# Nanobody substitutions against a Tox-SHH domain

A single arginine on a target helix stood out at this site, because the starting nanobody ran much of its CDR3 loop past it. The target was the Tox-SHH domain-containing protein of Candidatus Nucleicultrix amoebiphila, possibly just one domain of it. All structures and binding effects here were computed, so they are plausible estimates rather than measurements.

Target sequence: MGEYRHTGGHHVHAKKAFEGHINYDPKKGFSISNEYMKSLGIDHLKVTSTQRRLFGELAKSGKPNTLKEHTRIAVESLVSGGEGKLTYNQARNIVSKSLKSLKAANVKTPTTIPWNS

Starting nanobody: QVQLVESGGGSVQPGESLRLSCQASGRSVSELNMAWYRQAPGKQRELVARISRFNIIKYGDSAWGRFTISRDNTRNTVYLQMTSLNVEDTAVYYCNGLDIGVGDDDEPKDYWGRGTQVTVSS

The predicted pose of the binder on its target:
Amino acid sequence: MGEYRHTGGHHVHAKKAFEGHINYDPKKGFSISNEYMKSLGIDHLKVTSTQRRLFGELAKSGKPNTLKEHTRIAVESLVSGGEGKLTYNQARNIVSKSLKSLKAANVKTPTTIPWNS
Amino acid sequence: QVQLVESGGGSVQPGESLRLSCQASGRSVSELNMAWYRQAPGKQRELVARISRFNIIKYGDSAWGRFTISRDNTRNTVYLQMTSLNVEDTAVYYCNGLDIGVGDDDEPKDYWGRGTQVTVSS
Repeated sequence: MGEYRHTGGHHVHAKKAFEGHINYDPKKGFSISNEYMKSLGIDHLKVTSTQRRLFGELAKSGKPNTLKEHTRIAVESLVSGGEGKLTYNQARNIVSKSLKSLKAANVKTPTTIPWNS
Repeated sequence: QVQLVESGGGSVQPGESLRLSCQASGRSVSELNMAWYRQAPGKQRELVARISRFNIIKYGDSAWGRFTISRDNTRNTVYLQMTSLNVEDTAVYYCNGLDIGVGDDDEPKDYWGRGTQVTVSS
């Protein structure tokens, strides 16, 4: 786990959420490698499709588009998209590293809801 | 303060149905990951069903195909419809609400009801 430029794989916080943010570099986004997901028995495509579904629900909910809501979606996408191979606590710990990375880069607010069309 | 109150438990014969209810107060069920767990004497507590705040549903192995979880935001209530009950379903059933908490200043919060007894016997 680490920066996307080293790990490839899955951006823990969806990179599309930060398009146009002056401080955001998707190559530095905290990510989980495909190798690591495979070792857990997790299908990357299922995680991403769950993440897309969850952002669709955020858009419909009327809830504000905040980094906190995106962080909750990141946790749920790993747990539900990973089909229970990660506990909420395990997923929360992984996502906490991604949140710290964004805050350290001064990326505190998403610019959009991903896949909202 | 958050309270979860279960109801609808009781004694039934094998093959019968029950519906459990969990009435929440202090928070909306739409803000929490809601779940039903059960614990039989001498066994570990196990997940029966979970519905996330975004309506993603998961069933535990013992419940799959027989039980249905649902959420009614208007009544602030979560239900567990149980069908085709058998003796092995005898347990105390607990309502659970989880705020997963994200970030250093937002710790996880886990809310539990007192449970409702379900007894299946012939």

Numbering runs sequentially along each chain, not by an antibody scheme. The arginine, target R92, hydrogen-bonded to the backbone of binder I100, G101, G103 and D106. In CDR2, binder F54 and I56 lay against target L54, while binder R50 paired with target E76. Each variant was compared with its parent sequence, the best design up to that point.

## 1. I56R, D104S and D106E

These substitutions were predicted to impair binding severely. No reliable pose emerged, so the cause was uncertain. The variant had replaced a hydrophobic residue touching target L54 and S80, removed a CDR3 charge, and lengthened the acid paired with target K68.

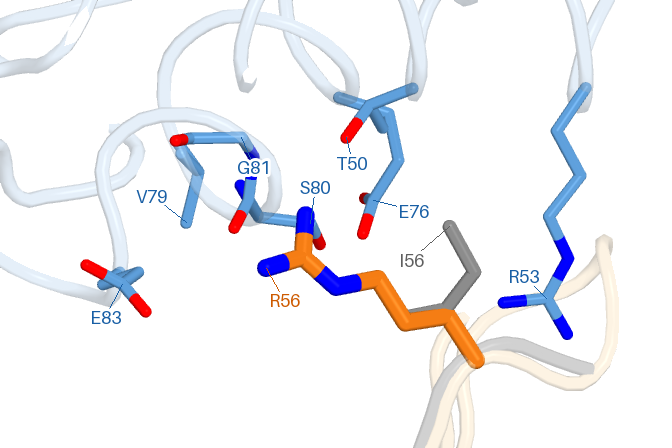
I56R overlaid on the parent pose near target T50, R53, E76 and S80, with the old side chain gray, the new one orange and the target blue. Here and below, any dashes link polar atoms that lie close in one sampled model; only those that persist from model to model count as bonds in the text.

## 2. I56F

I56F alone was predicted to improve binding. The isoleucine had touched target L54 and S80, whereas the ring also reached target T50, R53 and E76, probably covering this helical surface more fully. Binder S52 gained a hydrogen bond to target E76, although binder R53 lost its salt bridge to target E69, and binder N33 and L98 loosened from target Y88. This variant became the parent sequence.

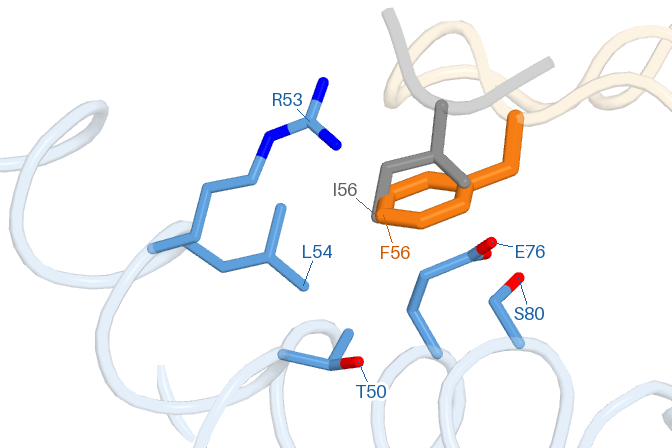
I56F beside target T50, R53, L54, E76 and S80.

## 3. N33L, R53Y and F56I

The prediction for this combination was harmful. Binder L33 settled against target Y88, but I100 lost that contact and Y53 only grazed target R72. Restoring isoleucine at 56 gave up target T50, R53 and L54, which plausibly contributed.

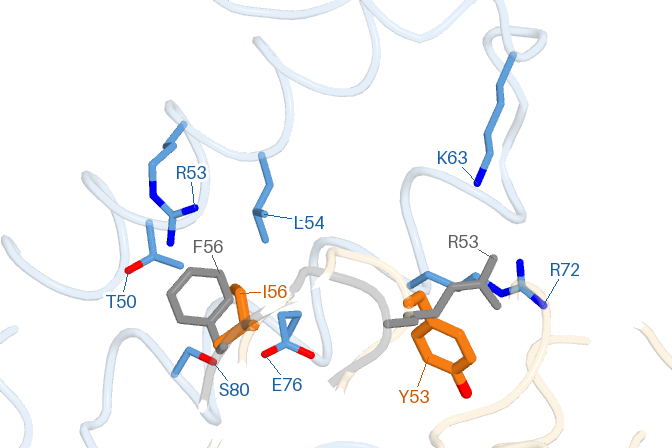
F56I and R53Y with target T50, R53, L54, K63, R72, E76 and S80.

## 4. K109Y

K109Y was predicted to impair binding sharply. Neither side chain made lasting contact with the target, and binder R53 even regained its salt bridge to target E69. The contacts did not explain the result.

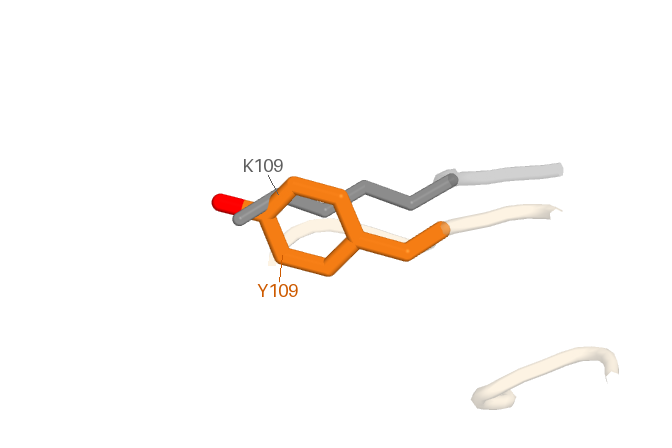
K109Y, with no target residue near enough to draw.

## 5. S52T, R53I and D106E

Together, these were predicted to be very harmful. Binder T52 touched target E76 without serine's hydrogen bond, and I53 scarcely reached target R72. Binder E106 kept the salt bridge to target K68 but lost the backbone bond to target R92. Any of these losses could have mattered.

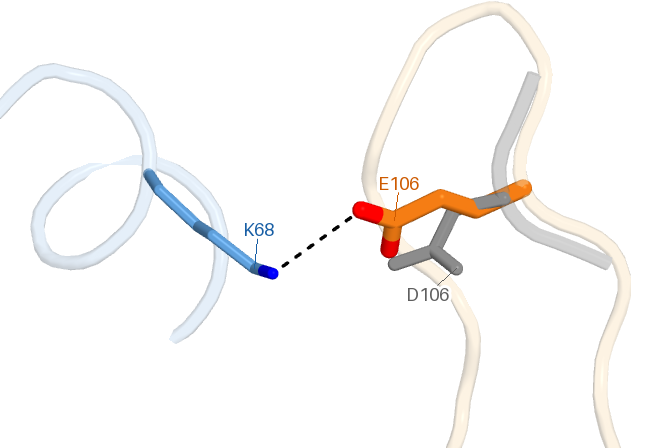
D106E beside target K68.

## 6. F56I, G103A and P108V

This variant was predicted to impair binding. Binder V108 rested on target R92 as proline had, A103 only brushed target K68, and L98 returned to target Y88. The clearest loss was again at 56, where isoleucine missed target T50 and L54.

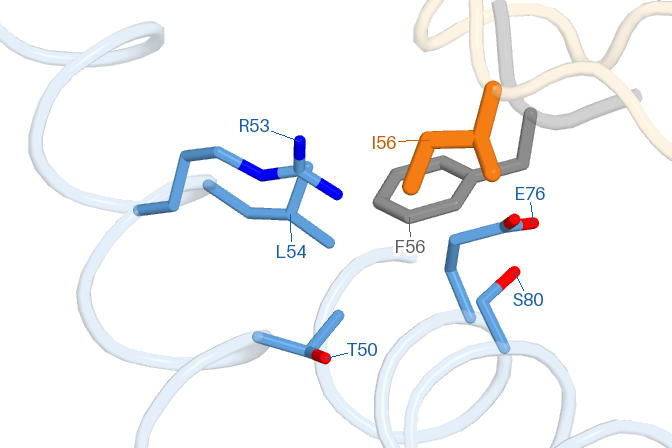
F56I among target T50, R53, L54, E76 and S80.

## 7. G103L

On its own, G103L was predicted to be harmful. Glycine had skimmed target L99, while leucine lay against target K68, which binder V102 stopped touching. Binder D104 picked up target K100. In this loop arrangement, the larger side chain seemed mainly to take over a neighbor's contact.

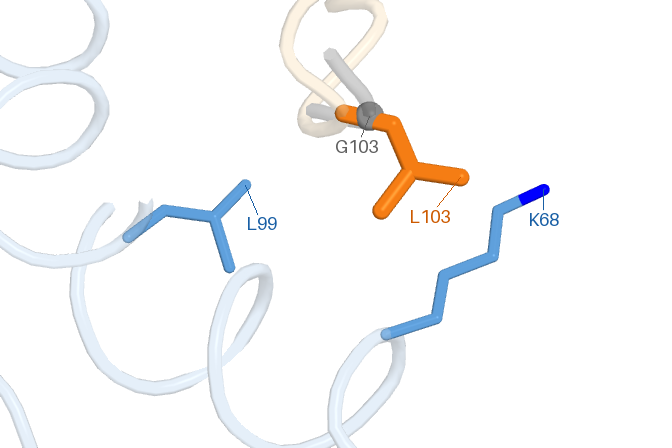
G103L with target K68 and L99.

## 8. S52N, G101W and D106W

Binding was predicted to be greatly impaired by these substitutions. The variant could not be placed with confidence. Both tryptophans replaced residues whose backbones had bonded to target R92, so crowding was possible, but the serine bonded to target E76 had changed too.

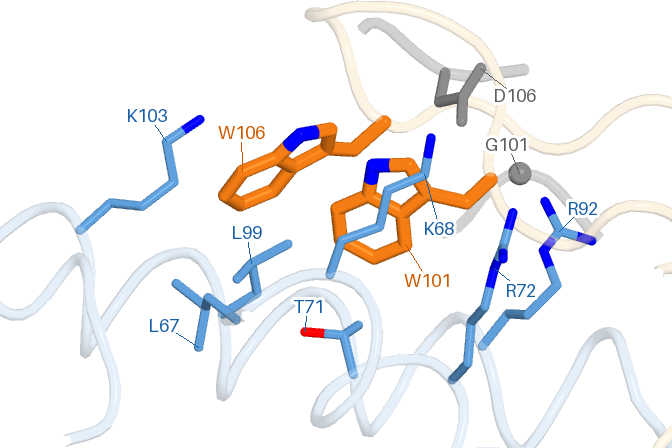
D106W and G101W near target K68, T71, R72, R92 and L99.

## 9. K58P, I100F and G101P

This set was predicted to be highly harmful. It yielded no dependable pose. Binder K58 had been peripheral, but I100 had sat on target V75 and Y88, and both I100 and G101 had made backbone bonds to target R92. Proline's restricted backbone may have disrupted that arrangement.

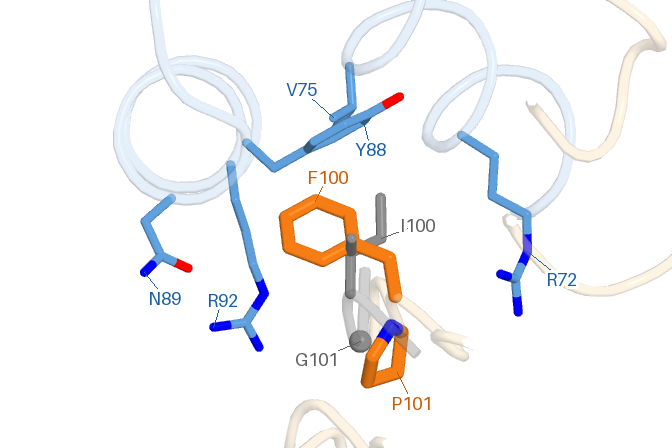
I100F and G101P near target R72, V75, Y88 and R92.

## 10. F54I, I100W and D104F

These substitutions were predicted to impair binding substantially. The nanobody shifted: its residue 54 left target R72 and I73, and its F56 left target R53 and L54. Binder W100 touched target R92 but lost the backbone bond. Binder F104 traded a salt bridge with target K103 for broad packing that included target L67, L99 and V107, which apparently did not compensate.

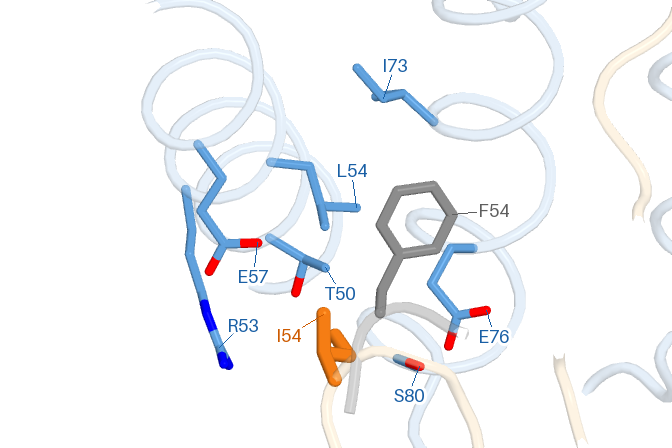
F54I with target R53, L54, I73, E76 and S80.

## 11. R50F, G103L and D104M

A large impairment of binding was predicted here. The variant removed the binder arginine lying on target Y88 and the acid paired with target K103, while enlarging a loop glycine. Without a trustworthy pose, their effects could not be separated.

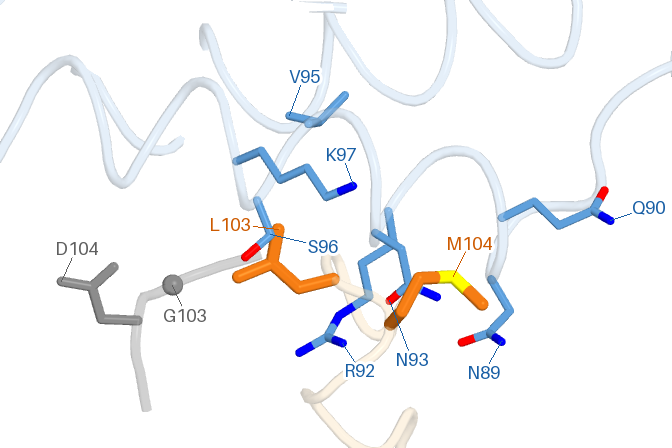
G103L and D104M overlaid on the parent pose near target R92, N93, V95 and S96.

## 12. R50E, F54R and G103A

This combination was predicted to be strongly harmful. Its placement was also uncertain. R50E reversed a charge beside target Y88, and F54R put a charge where a ring had covered target L54, R72, I73 and E76. Either might have suited its surroundings poorly.

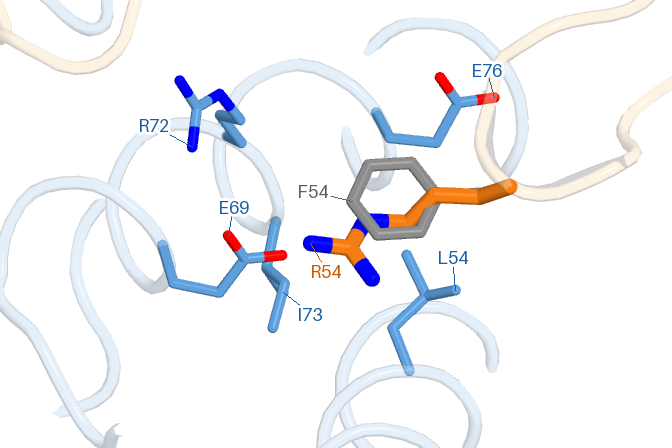
F54R overlaid on the parent pose near target L54, E69, R72, I73 and E76.

## 13. R53Y, L98E and D106Y

These substitutions were predicted to be helpful. Binder R53 had sat near the like charges of target K63 and R72. The neutral tyrosine hydrogen-bonded to both and to target E69, a fit it had not found in variant 3. Binder E98 formed a salt bridge with target R92, where leucine had made no stable contact, while Y106 gave up the bridge to target K68 and only skirted the surface.

CDR3 also rearranged, with the backbone bonding to target R92 passing from binder I100, G101 and residue 106 to D99. Better charge matching was a plausible reason for the gain, though no substitution was isolated. All three were carried forward.

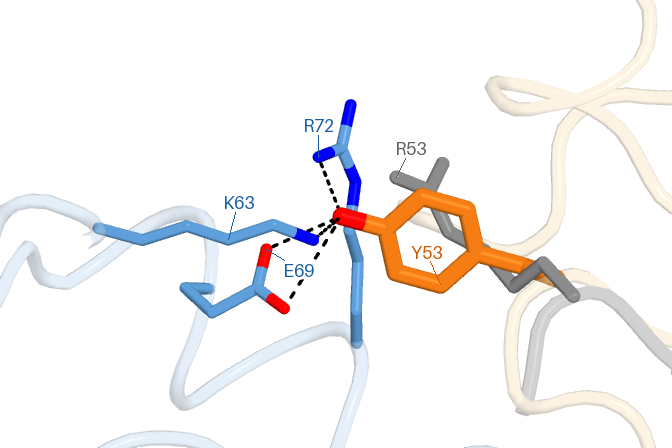
R53Y with target K63, E69 and R72.

## 14. V102I, G103L and K109Y

This trio was predicted to improve binding. Binder L103 now nestled among target T71, V75, R92, V95 and S96, a largely uncharged patch that glycine could not fill. The backbones of binder I102 and L103 bonded to target R92, and Y109 lay against it. Binder D99 exchanged its backbone bond for salt bridges to target K68 and R72, while D104 lost its bridge to target K103.

G103L and K109Y had each been predicted to be harmful alone in an earlier parent, so their value probably depended on the surrounding loop. This variant became the parent sequence.

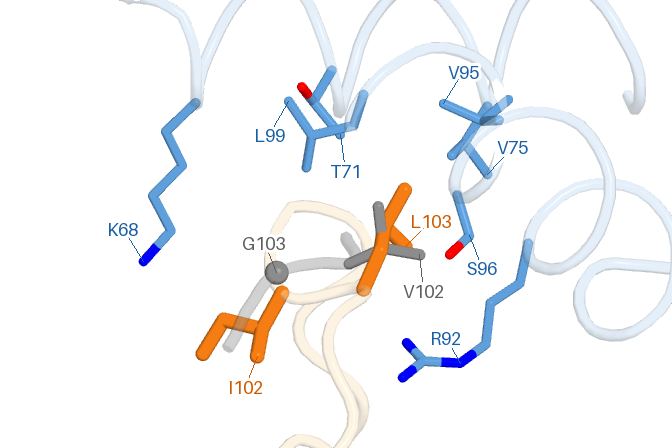
G103L and V102I with target K68, T71, V75, R92, V95, S96 and L99.

## 15. L103K

L103K was predicted to be severely harmful. Lysine kept none of leucine's contacts. Binder I102 moved onto target T71, R92 and L99 but lost its backbone bond, and Y53 lost its hydrogen bond to target R72. A positive charge was probably ill suited to the hydrophobic patch beside target R92.

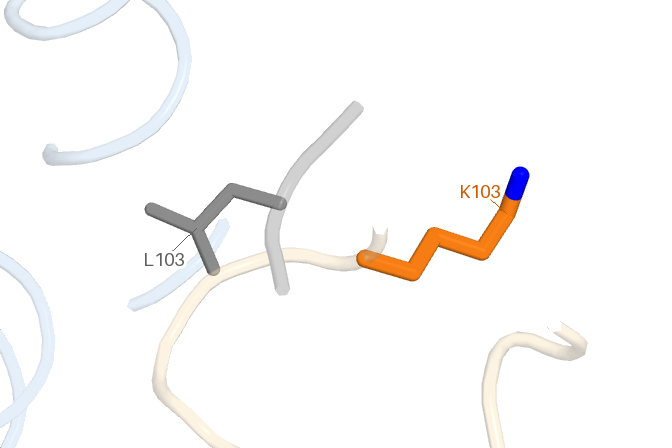
L103K, with the old binder overlaid on the new pose and no target residue near enough to draw.

## 16. Y109W

Y109W was predicted to be harmless, with no clear gain. Both rings lay against target R92, suggesting that either could cover the arginine in this loop arrangement. Tyrosine was retained.

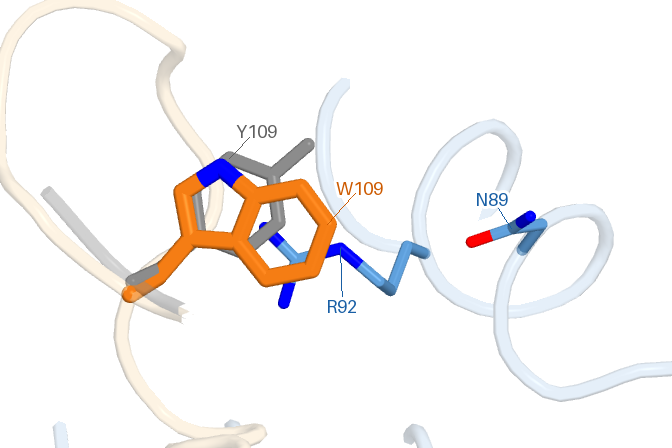
Y109W beside target N89 and R92.

## 17. N33T, F56I and E98V

These substitutions were predicted to impair binding. Binder N33 and E98 had only marginal contact with target Y88 in this parent, and their replacements added little. Binder I56 kept target E76 but lost target R53, L54 and S80, making the missing ring the likeliest cause.

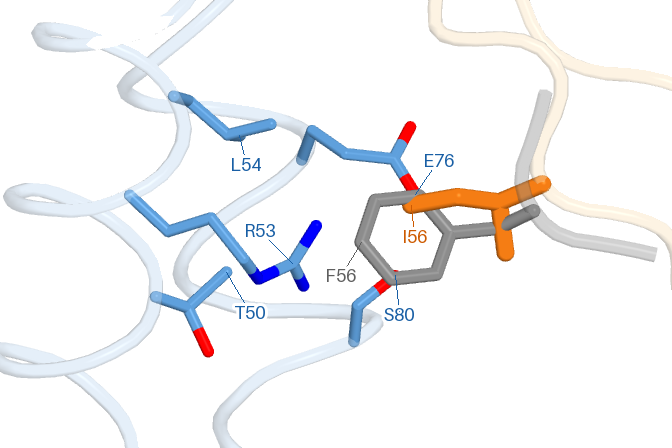
F56I with target T50, R53, L54, E76 and S80.

## The final design

Variant 14 was the best overall, carrying R53Y, I56F, L98E, V102I, G103L, D106Y and K109Y. It was predicted to bind far better than the starting nanobody, with a confidently modelled interface.

Final sequence: QVQLVESGGGSVQPGESLRLSCQASGRSVSELNMAWYRQAPGKQRELVARISYFNFIKYGDSAWGRFTISRDNTRNTVYLQMTSLNVEDTAVYYCNGEDIGILDDYEPYDYWGRGTQVTVSS

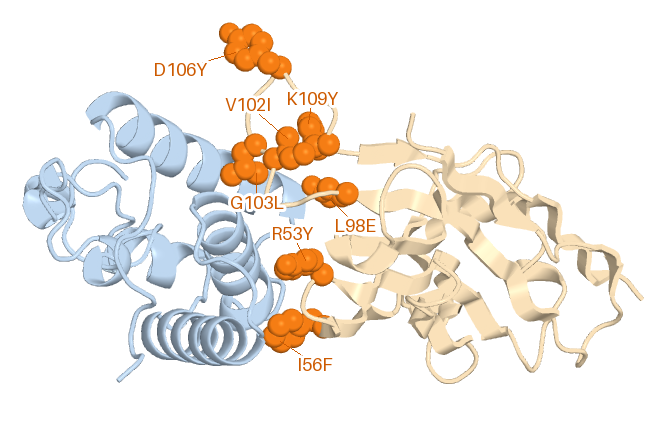
The final complex, with the target pale blue, the binder pale orange and side chains that differ from the start as orange spheres.

## What the target wants

In CDR2, the predictions favored aromatic side chains: F56 over target R53, L54, E76 and S80, F54 against target L54 and I73, and neutral Y53 among target K63, E69 and R72. Binder S52 supplied a hydrogen bond to target E76, and R50 covered target Y88. Of these choices, only F56 was tested alone.

In CDR3, they favored a loop that offered target R92 backbone hydrogen bonds from binder 102 and 103, plus an aromatic ring at 109. Leucine at 103 filled the patch around target V75 and V95, I100 rested on target V75 and Y88, and acidic D99 met target K68 and R72. Binder R27 remained near those same positive charges, and no substitution was tried there.

The predictions argued against shrinking F56 to isoleucine or putting lysine at 103. More tentatively, they disfavored bulky or rigid replacements at 100 and 101, and replacing R50, S52 or F54. They also cautioned against judging CDR3 substitutions in isolation, since L103 and Y109 appeared in an improved design only after the loop around them had changed.